# Fitting a minibinder to pyridoxal kinase

How do you cover a greasy patch of protein when charged side chains lie in and around it? Nonpolar groups gain by leaving water, while charges pay for burial unless they find a partner. That is the problem at this site on pyridoxal kinase from Pseudomonadota, where helix, strands and loops meet.

The target, which may be one domain of the enzyme: MKNILAIQSHVVFGHAGNSAAEFPMRRLGANVWPLNTVQFSNHTQYGKWTGCVMPPAHLTEIVQGIADINQLQRCDAVLSGYLGSAEQGEHILGIVRQVKAANPAAKYFCDPVMGHPEKGCIVAPGVAEFHVRYALPASDIIAPQPD

Our starting binder, with 74 residues and three helices: MKIEPDKNPLNDIILYYLVVVAYYQTGNPKIARREAKRRYLIMTKGDPNAFTEKELEEKLDFYVEQGVKDVANQ

Predicted complex (target, then binder):
């Protein structure tokens, strides 16, 4: 059984980010640790939404909490996706380093959600650049060129 | 339904994740397959442990069919 720390959005209505990812991964027998980057009413492609972006330090604090109970070494993979801010991305890379220090076999998968304004996929300023410059090069399933 | 991942279960888990997410986004199995394949190839370019082209086509066919069934049964 693989333990996957999934660091993506949460939507209350519908299926995006962790709200879409948990089911298929659990269906294949993964134990998913969902850590939400945002809590939104729905995905941005509806054209309007409400909710909040989690403070970047919150992500690091939650992972430290798991480390404090001596469980972080059980994490087999980190999956990142929709970021609520570019600063969250810096914290996610720190988390990846911390997970790999606790479990050197751990993998990092980056699903680089970079936005598509014409289709209503809205990301915060700097997120697309963060994926290209930092997250994708750090990932273990590497796509070094953005689409 | 019972899904049996290969020896490297992370590849199967990530691929099925991409298929189901693409299916949620598009509601169309053919478009979901194309998008999942495209994203998988981007994510795994240069990785010698990724599925071969033949393996990927077989896995996509299987996971798209399973994803449609699984989403319908939620």
């Amino acid at each position: 059984m693989k333990n996957i720390l999934a660091i993506q959005s949460h939507v209350v209505f519908g299926h995006a980010g962790n709200s879409a990812a948990e089911f298929p991964m659990r269906r294949l027998g993964a134990n998913v640790w969902p850590l939400n980057t945002v809590q939104f009413s729905n995905h941005t492609q509806y054209g309007k939404w409400t909710g909040c972006v989690m403070p970047p330090a919150h992500l690091t604090e939650i992972v430290q909490g798991i480390a404090d109970i001596n469980q972080l070494q059980r994490c087999d993979a980190v999956l990142s996706g929709y970021l609520g801010s570019a600063e969250q991305g810096e914290h996610i890379l720190g988390i990846v380093r911390q997970v790999k220090a606790a479990n050197p076999a751990a993998k990092y998968f980056c699903d680089p959600v970079m936005g598509h304004p014409e289709k209503g996929c809205i990301v915060a300023p700097g997120v697309a650049e963060f994926h290209v410059r930092y997250a994708l090069p750090a990932s273990d399933i590497i796509a070094p060129q953005p689409d | 339904m019972k899904i049996e991942p290969d020896k490297n279960p992370l590849n199967d888990i990530i691929l099925y994740y991409l298929v189901v997410v693409a299916y949620y986004q598009t509601g169309n199995p053919k478009i979901a397959r194309r998008e999942a394949k495209r994203r998988y190839l981007i994510m795994t370019k240069g990785d010698p442990n990724a599925f071969t082209e033949k393996e990927l086509e077989e896995k996509l066919d299987f996971y798209v069919e399973q994803g449609v069934k699984d989403v319908a049964n939620q």

Every structure and change in binding here is computed, with nothing measured at the bench. Each step makes substitutions in the binder, starting from the best design so far, and is judged against that design.

## 1. p.Leu10Lys/p.Tyr24Phe

We begin on the binder's first helix, where Leu10 rests against target Lys2, Lys107 and Phe109, and Tyr24 against target His15 and Ala20. The variant is predicted to bind far worse.

Lys10 keeps only target Phe109, and binder Pro9 and Ile13 lose target Lys2. Phe24 keeps the tyrosine's partners and adds target Phe23. The lost contacts point toward position 10, but this pair cannot apportion the cost.

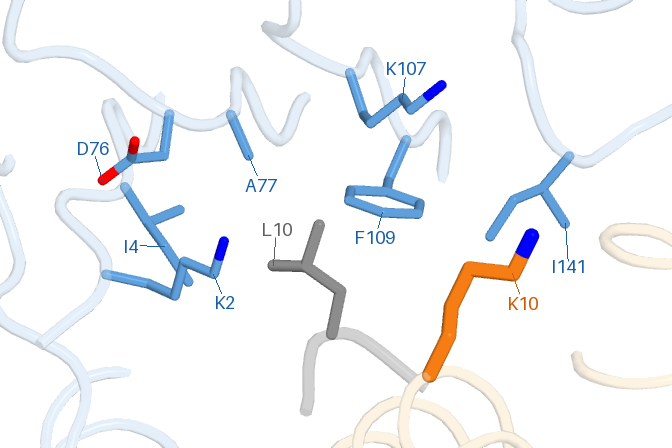
The p.Leu10Lys site, with the old side chain gray, the new one orange, and target residues including Lys2, Lys107 and Phe109 blue. Each close-up shows one of several predicted models, with close polar atoms joined by dashes; only those that persist from model to model count as bonds in the text.

## 2. p.Leu10Lys

Now take p.Leu10Lys alone, replacing the leucine that lies among target Lys2, Lys107 and Phe109. This one we drop, as its modelled binding is worse.

The lysine touches only target Met1. A positive charge probably sits poorly between two target lysines. The loss is smaller than in step 1, suggesting that removing binder Tyr24's hydroxyl also costs something there.

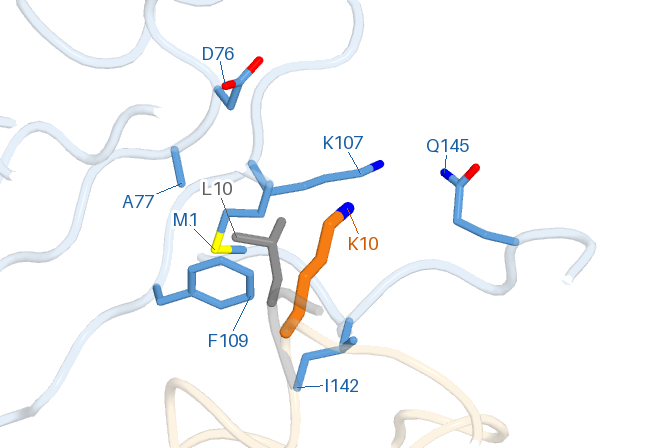
The p.Leu10Lys site with target Met1, Asp76, Lys107 and Phe109.

## 3. p.Ile3Val

Ile3, in the binder's opening loop, leans on target Arg27 and Leu28. Shortening it to valine is expected to leave binding as is.

Val3 has no lasting contact, while binder Met43 picks up target Ile142. The loop contact may simply contribute little. We keep the starting design.

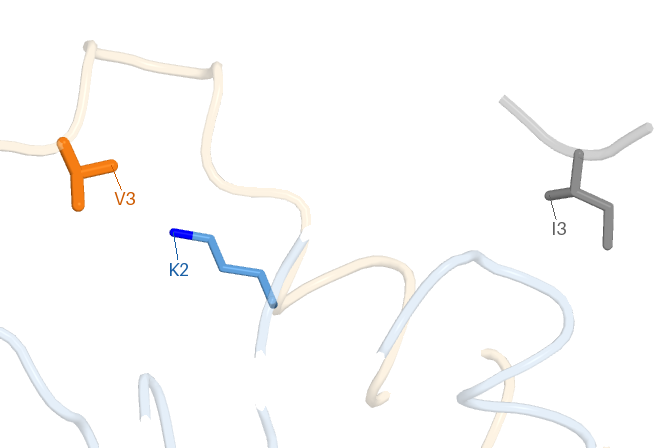
The p.Ile3Val site with target Lys2, the old binder overlaid on the new pose.

## 4. p.Asp70Gln

On the binder's third helix, Asp70 lies against target Phe23 and forms a salt bridge with target Arg27. The glutamine variant binds far worse in the prediction.

Gln70 touches target Phe23 and Pro24, but the bridge is gone, and binder Gln74 leaves target Phe23. Binder Tyr16 gains a hydrogen bond to target Arg27, apparently a poor replacement for an opposite charge.

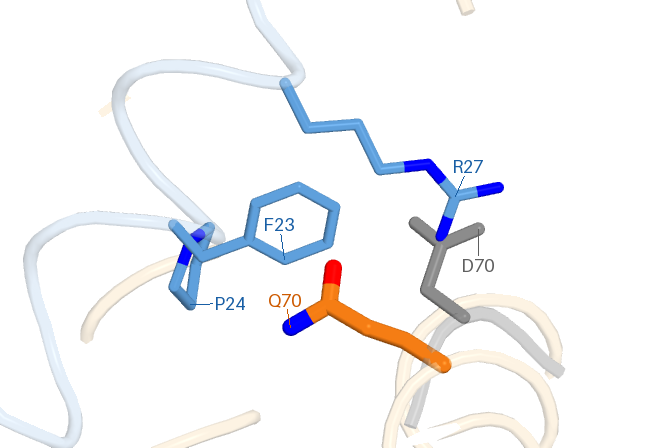
The p.Asp70Gln site with target Phe23, Pro24 and Arg27.

## 5. p.Ile42Thr

Ile42, on the binder's second helix, touches target Ala143. With threonine there, the prediction is no gain, no loss, so isoleucine stays.

Thr42 only grazes target Ile142, and binder Met1 gains target Leu28. Since a smaller, polar residue does as well, this position probably bears little load.

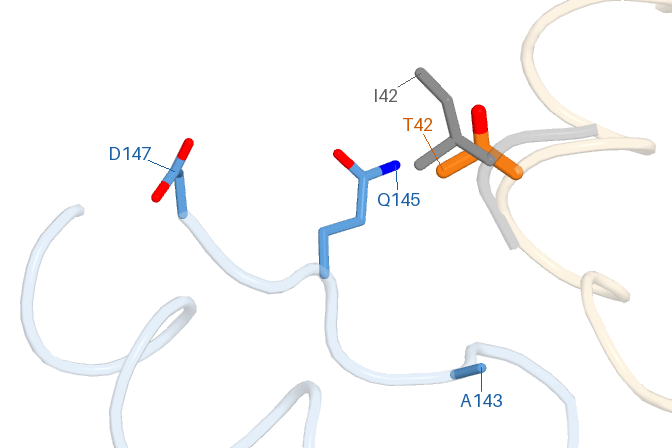
The p.Ile42Thr site with target Ala143, Gln145 and Asp147.

## 6. p.Ile3Phe/p.Met43Val

Binder Ile3 contacts target Arg27 and Leu28, while Met43, on the second helix, brushes target Phe109 through Asp111 and Ile141 through Ala143. The pair is expected to leave binding about the same, and is not kept.

Phe3 meets target Leu28, and Val43 meets target Phe109. Both positions seem to accept other nonpolar shapes, though opposing effects could cancel.

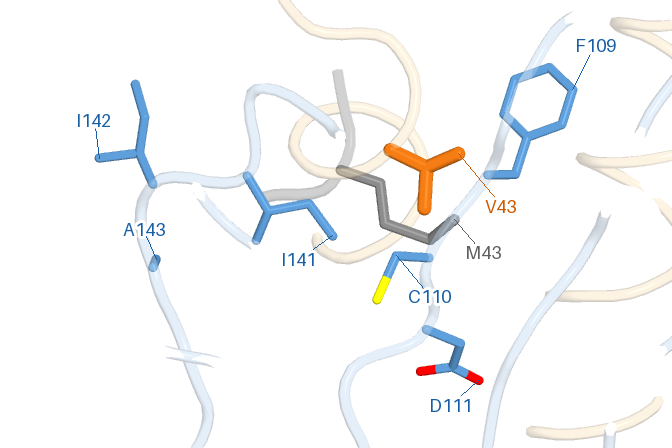
The p.Met43Val site with target Phe109 through Asp111 and Ile141 through Ala143.

## 7. p.Leu10Gln/p.Tyr24Met

We return to binder Leu10, among target Lys2, Lys107 and Phe109, and binder Tyr24, beside target His15 and Ala20. This variant is computed to bind far worse.

Gln10 touches target Met1 and Phe109, Met24 retains the tyrosine's partners, and binder Ile13 loses target Lys2. Even an uncharged polar group may be a poor stand-in for leucine, although losing the tyrosine could share the blame.

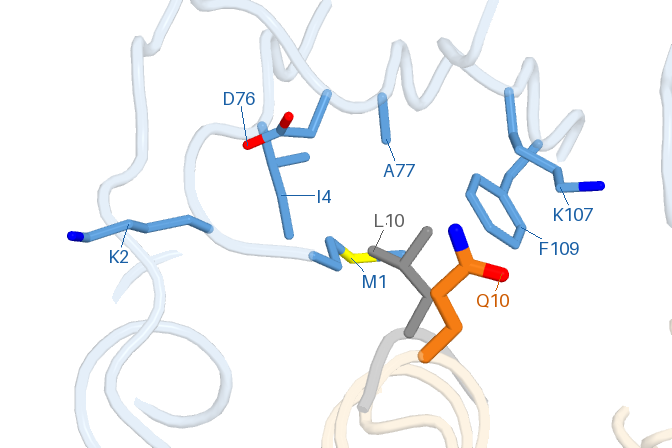
The p.Leu10Gln site with target Met1, Lys2, Lys107 and Phe109.

## 8. p.Asp47Gly/p.Gln74Met

Asp47, in a binder loop, skims target Ile141, and the binder's terminal Gln74 rests on target Phe23. The variant brings neither predicted gain nor loss, so we leave it.

Both new residues keep those contacts, and binder Ile42 gains target Pro112 and Leu136. Neither original side chain appears essential in this background.

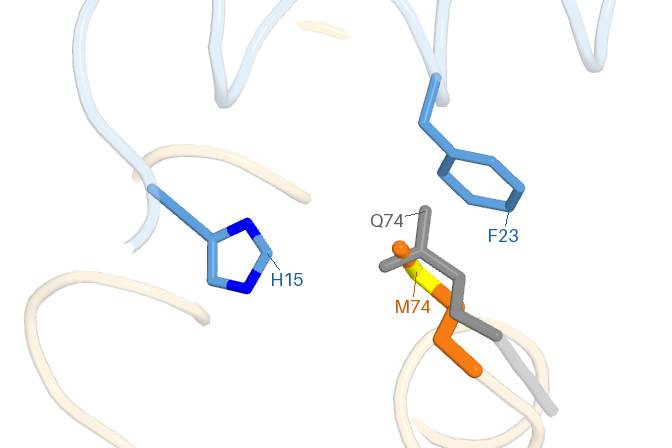
The p.Gln74Met site with target His15 and Phe23.

## 9. p.Glu35Arg

Glu35, on the binder's second helix, has no regular partner on the target. Reversing its charge is expected to improve binding, making this the best design so far.

Arg35 lies near target Lys119, a like charge that should, if anything, repel it. The contacts do not explain this gain.

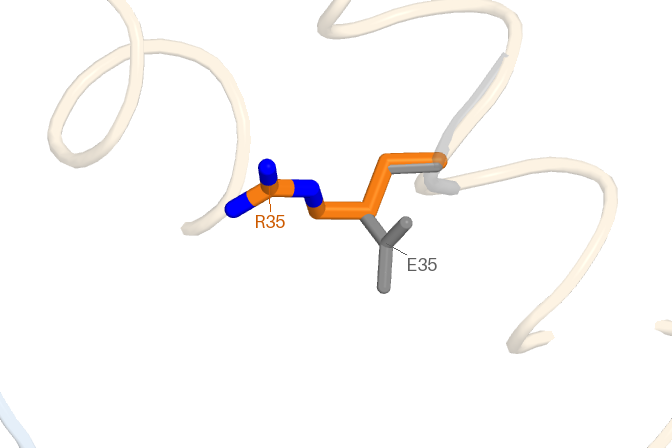
The p.Glu35Arg site, with no target residue close enough to draw.

## 10. p.Tyr63Ala/p.Asp70Ile

Both positions are on the binder's third helix: Tyr63 covers target Leu28, and Asp70 touches target Phe23 and pairs with target Arg27. The variant is predicted to bind far worse.

Ala63 no longer reaches the target, and binder Tyr16 loses target Arg27. Ile70 lies against target Phe23, Pro24 and Arg27 but offers no charge. As in step 4, the missing salt bridge is a likely cause, perhaps compounded by the missing ring.

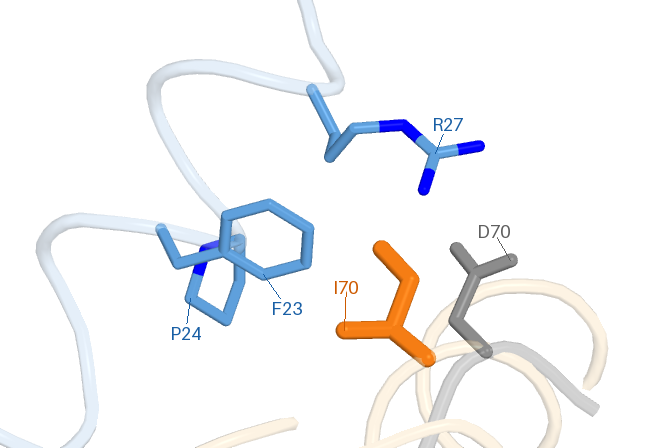
The p.Asp70Ile site with target Phe23, Pro24 and Arg27.

## 11. p.Tyr24Val/p.Gly46Tyr

Binder Tyr24 spans target His15 and Ala20, whereas Gly46, in a binder loop, makes no stable contact. We drop this variant, because computed binding is worse.

Val24 reaches only target His15, and Tyr46 finds no partner. Valine may be too short here, though replacing a flexible glycine could also strain the loop.

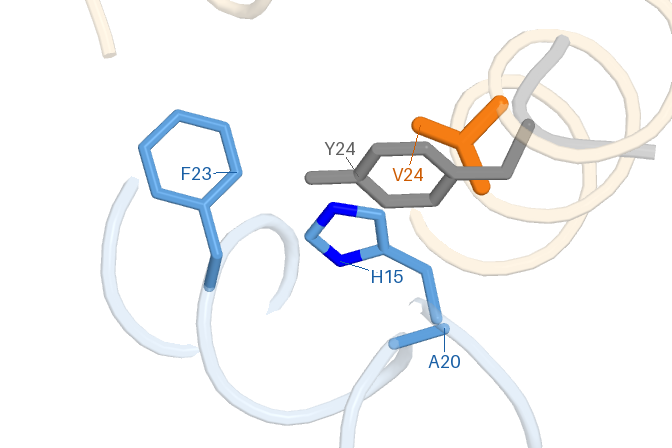
The p.Tyr24Val site with target His15, Ala20 and Phe23.

## 12. p.Arg39Lys/p.Asn49Asp

Arg39, on the binder's second helix, forms a salt bridge with target Asp111, while the loop residue Asn49 has no steady partner. The pair is expected to improve binding, and both substitutions join Arg35 in the best design so far.

Lys39 preserves the bridge and also nestles against target Asp111. Asp49 adds a bridge to target Lys107. That extra charge pair is a plausible reason, but neither substitution is tested alone.

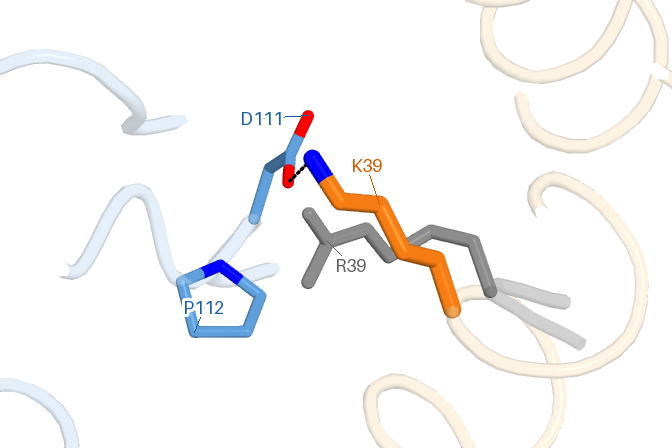
The p.Arg39Lys site with target Asp111 and Pro112.

## 13. p.Ile13Leu/p.Lys39Gln

Ile13, on the binder's first helix, sits among target Lys2, Ile4, Met25, Leu28 and Ala30, and binder Lys39 pairs with target Asp111. This variant binds far worse, as modelled.

Leu13 loses target Ile4, and Gln39 trades the salt bridge for a hydrogen bond. Binder Ile3, Leu10 and Tyr17 also lose packing against target Leu28, Ile4 and Asp111, respectively. Altered shape and lost charge may both contribute.

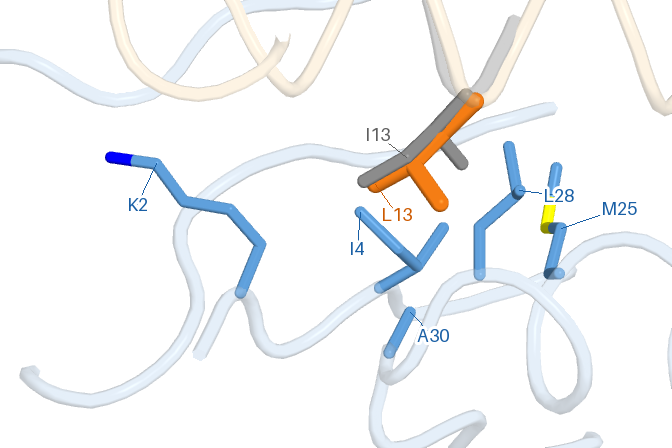
The p.Ile13Leu site with target Lys2, Ile4, Met25, Leu28 and Ala30.

## 14. p.Val20Leu/p.Val21Gly

These neighbours on the binder's first helix touch target Pro24 and Ala20, respectively. The predicted result is a draw, so both valines stay.

Leu20 adds target Phe23, while Gly21 loses contact. Binder Thr44 gains target Phe109, and both ends of the binder lose contacts. Added bulk at one position may offset its removal next door.

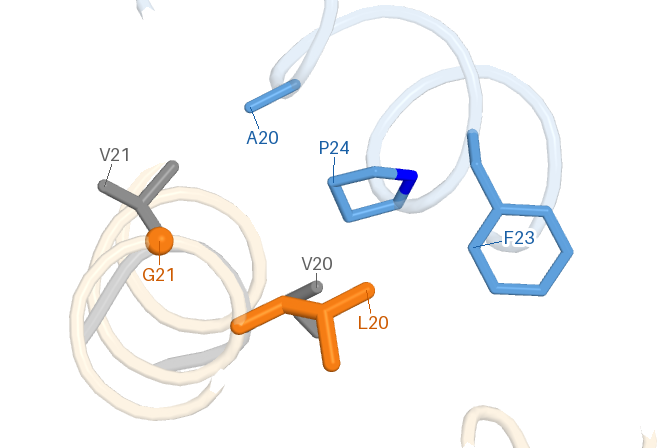
The p.Val20Leu/p.Val21Gly sites with target Ala20, Phe23 and Pro24.

## 15. p.Val20Ala

Here binder Val20, resting on target Pro24, changes alone. Trimming it to alanine is expected to weaken binding.

Binder Ala20 still touches that proline, but a lone methyl probably covers the ring less well than valine or leucine can. We keep valine.

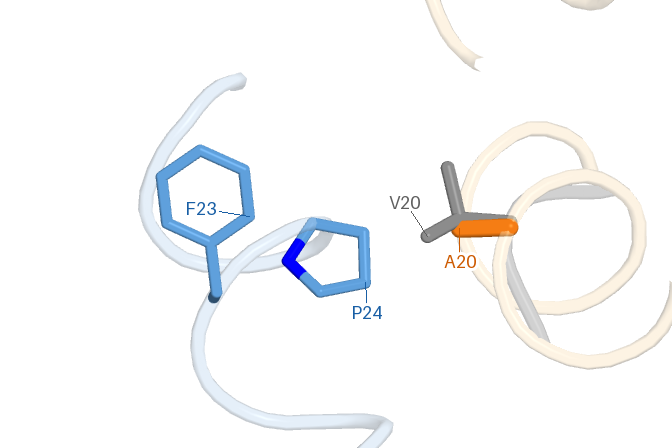
The p.Val20Ala site with target Phe23 and Pro24.

## 16. p.Ile13Leu/p.Ile42Val

Binder Ile13 contacts target Lys2, Ile4, Met25, Leu28 and Ala30, while binder Ile42 now just brushes target Pro112 and Ala135. The variant is predicted to bind worse, and is set aside.

Val42 still grazes target Pro112. As in step 13, binder Leu13 and Leu10 both lose target Ile4. Since position 42 tolerates threonine in step 5, the shifted branch at position 13 is the likelier cause.

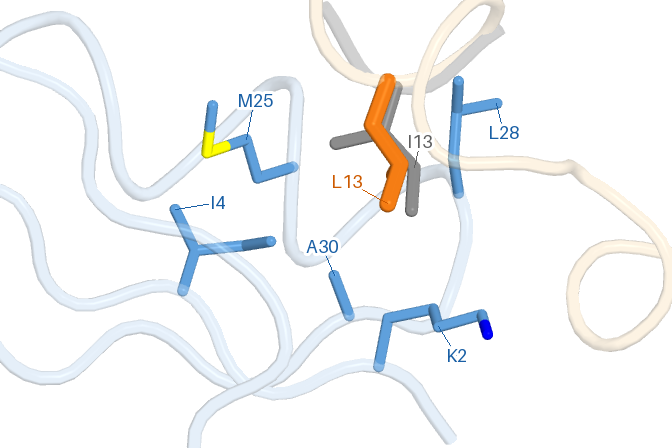
The p.Ile13Leu site with target Lys2, Ile4, Met25, Leu28 and Ala30.

## 17. p.Asn8Met/p.Tyr17Met

Asn8, in the binder's opening loop, scarcely reaches target Lys2. Tyr17, on the first helix, hydrogen-bonds to target Gln8 and Asp111 and lies against target Ala21, Met25 and Leu79. This variant is a keeper, with better predicted binding.

Met8 settles on target Leu28. Met17 gives up the hydrogen bonds, keeps the nonpolar partners and adds target Pro24. Among other shifts, binder Asp6 gains a backbone hydrogen bond with target Met1, and binder Thr44 meets target Phe109. Better nonpolar fit may outweigh the lost bonds, though the credit belongs to the pair.

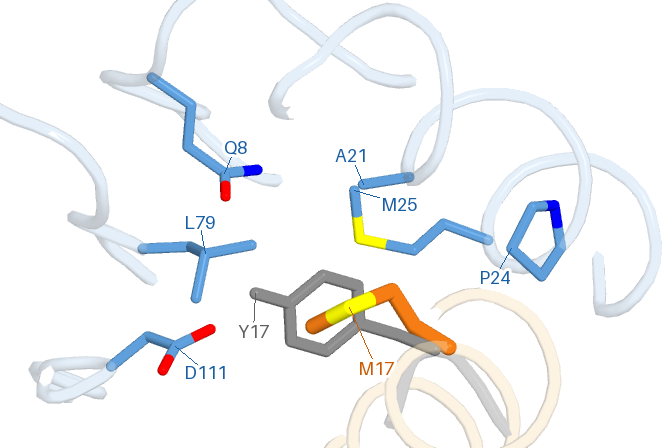
The p.Tyr17Met site with target Gln8, Ala21, Pro24, Met25, Leu79 and Asp111.

## What this target asks of a binder

The best design overall carries p.Asn8Met/p.Tyr17Met/p.Glu35Arg/p.Arg39Lys/p.Asn49Asp and is predicted to bind far better than the start, with a confidently modelled interface.

Its sequence: MKIEPDKMPLNDIILYMLVVVAYYQTGNPKIARRRAKRKYLIMTKGDPDAFTEKELEEKLDFYVEQGVKDVANQ

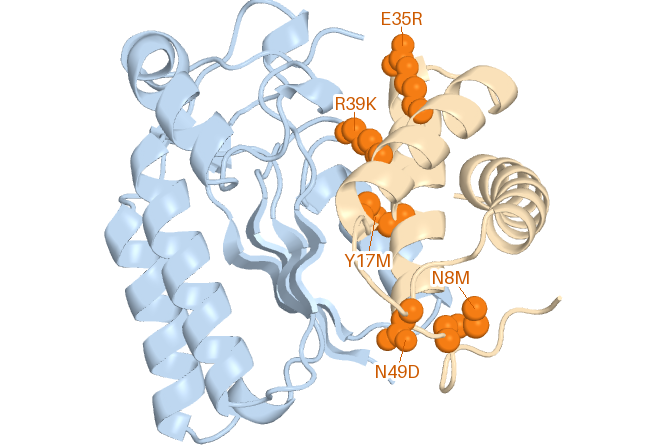
The whole final complex, with the target pale blue, the binder pale orange, and side chains that differ from the start as orange spheres.

The predictions favor a largely nonpolar face on the binder's first helix. That means leucine at 10 against target Phe109, isoleucine at 13 reaching target Ile4, at least valine's bulk at 20 over target Pro24, and probably tyrosine at 24 beside target His15. Methionines at binder positions 8 and 17 are favored together.

Around that face, they favor complementary charges: binder Asp70 with target Arg27, and, introduced together, binder Lys39 and Asp49 with target Asp111 and Lys107. Binder Arg35 is favored too, for no evident reason, while positions 3, 42, 43, 47 and 74 appear more forgiving.

The predictions argue against polar or charged residues at binder position 10, shrinking 20, and removing the charge at 70. On the less direct evidence of paired substitutions, they also disfavor leucine at 13, replacing Tyr24, and a neutral residue at 39.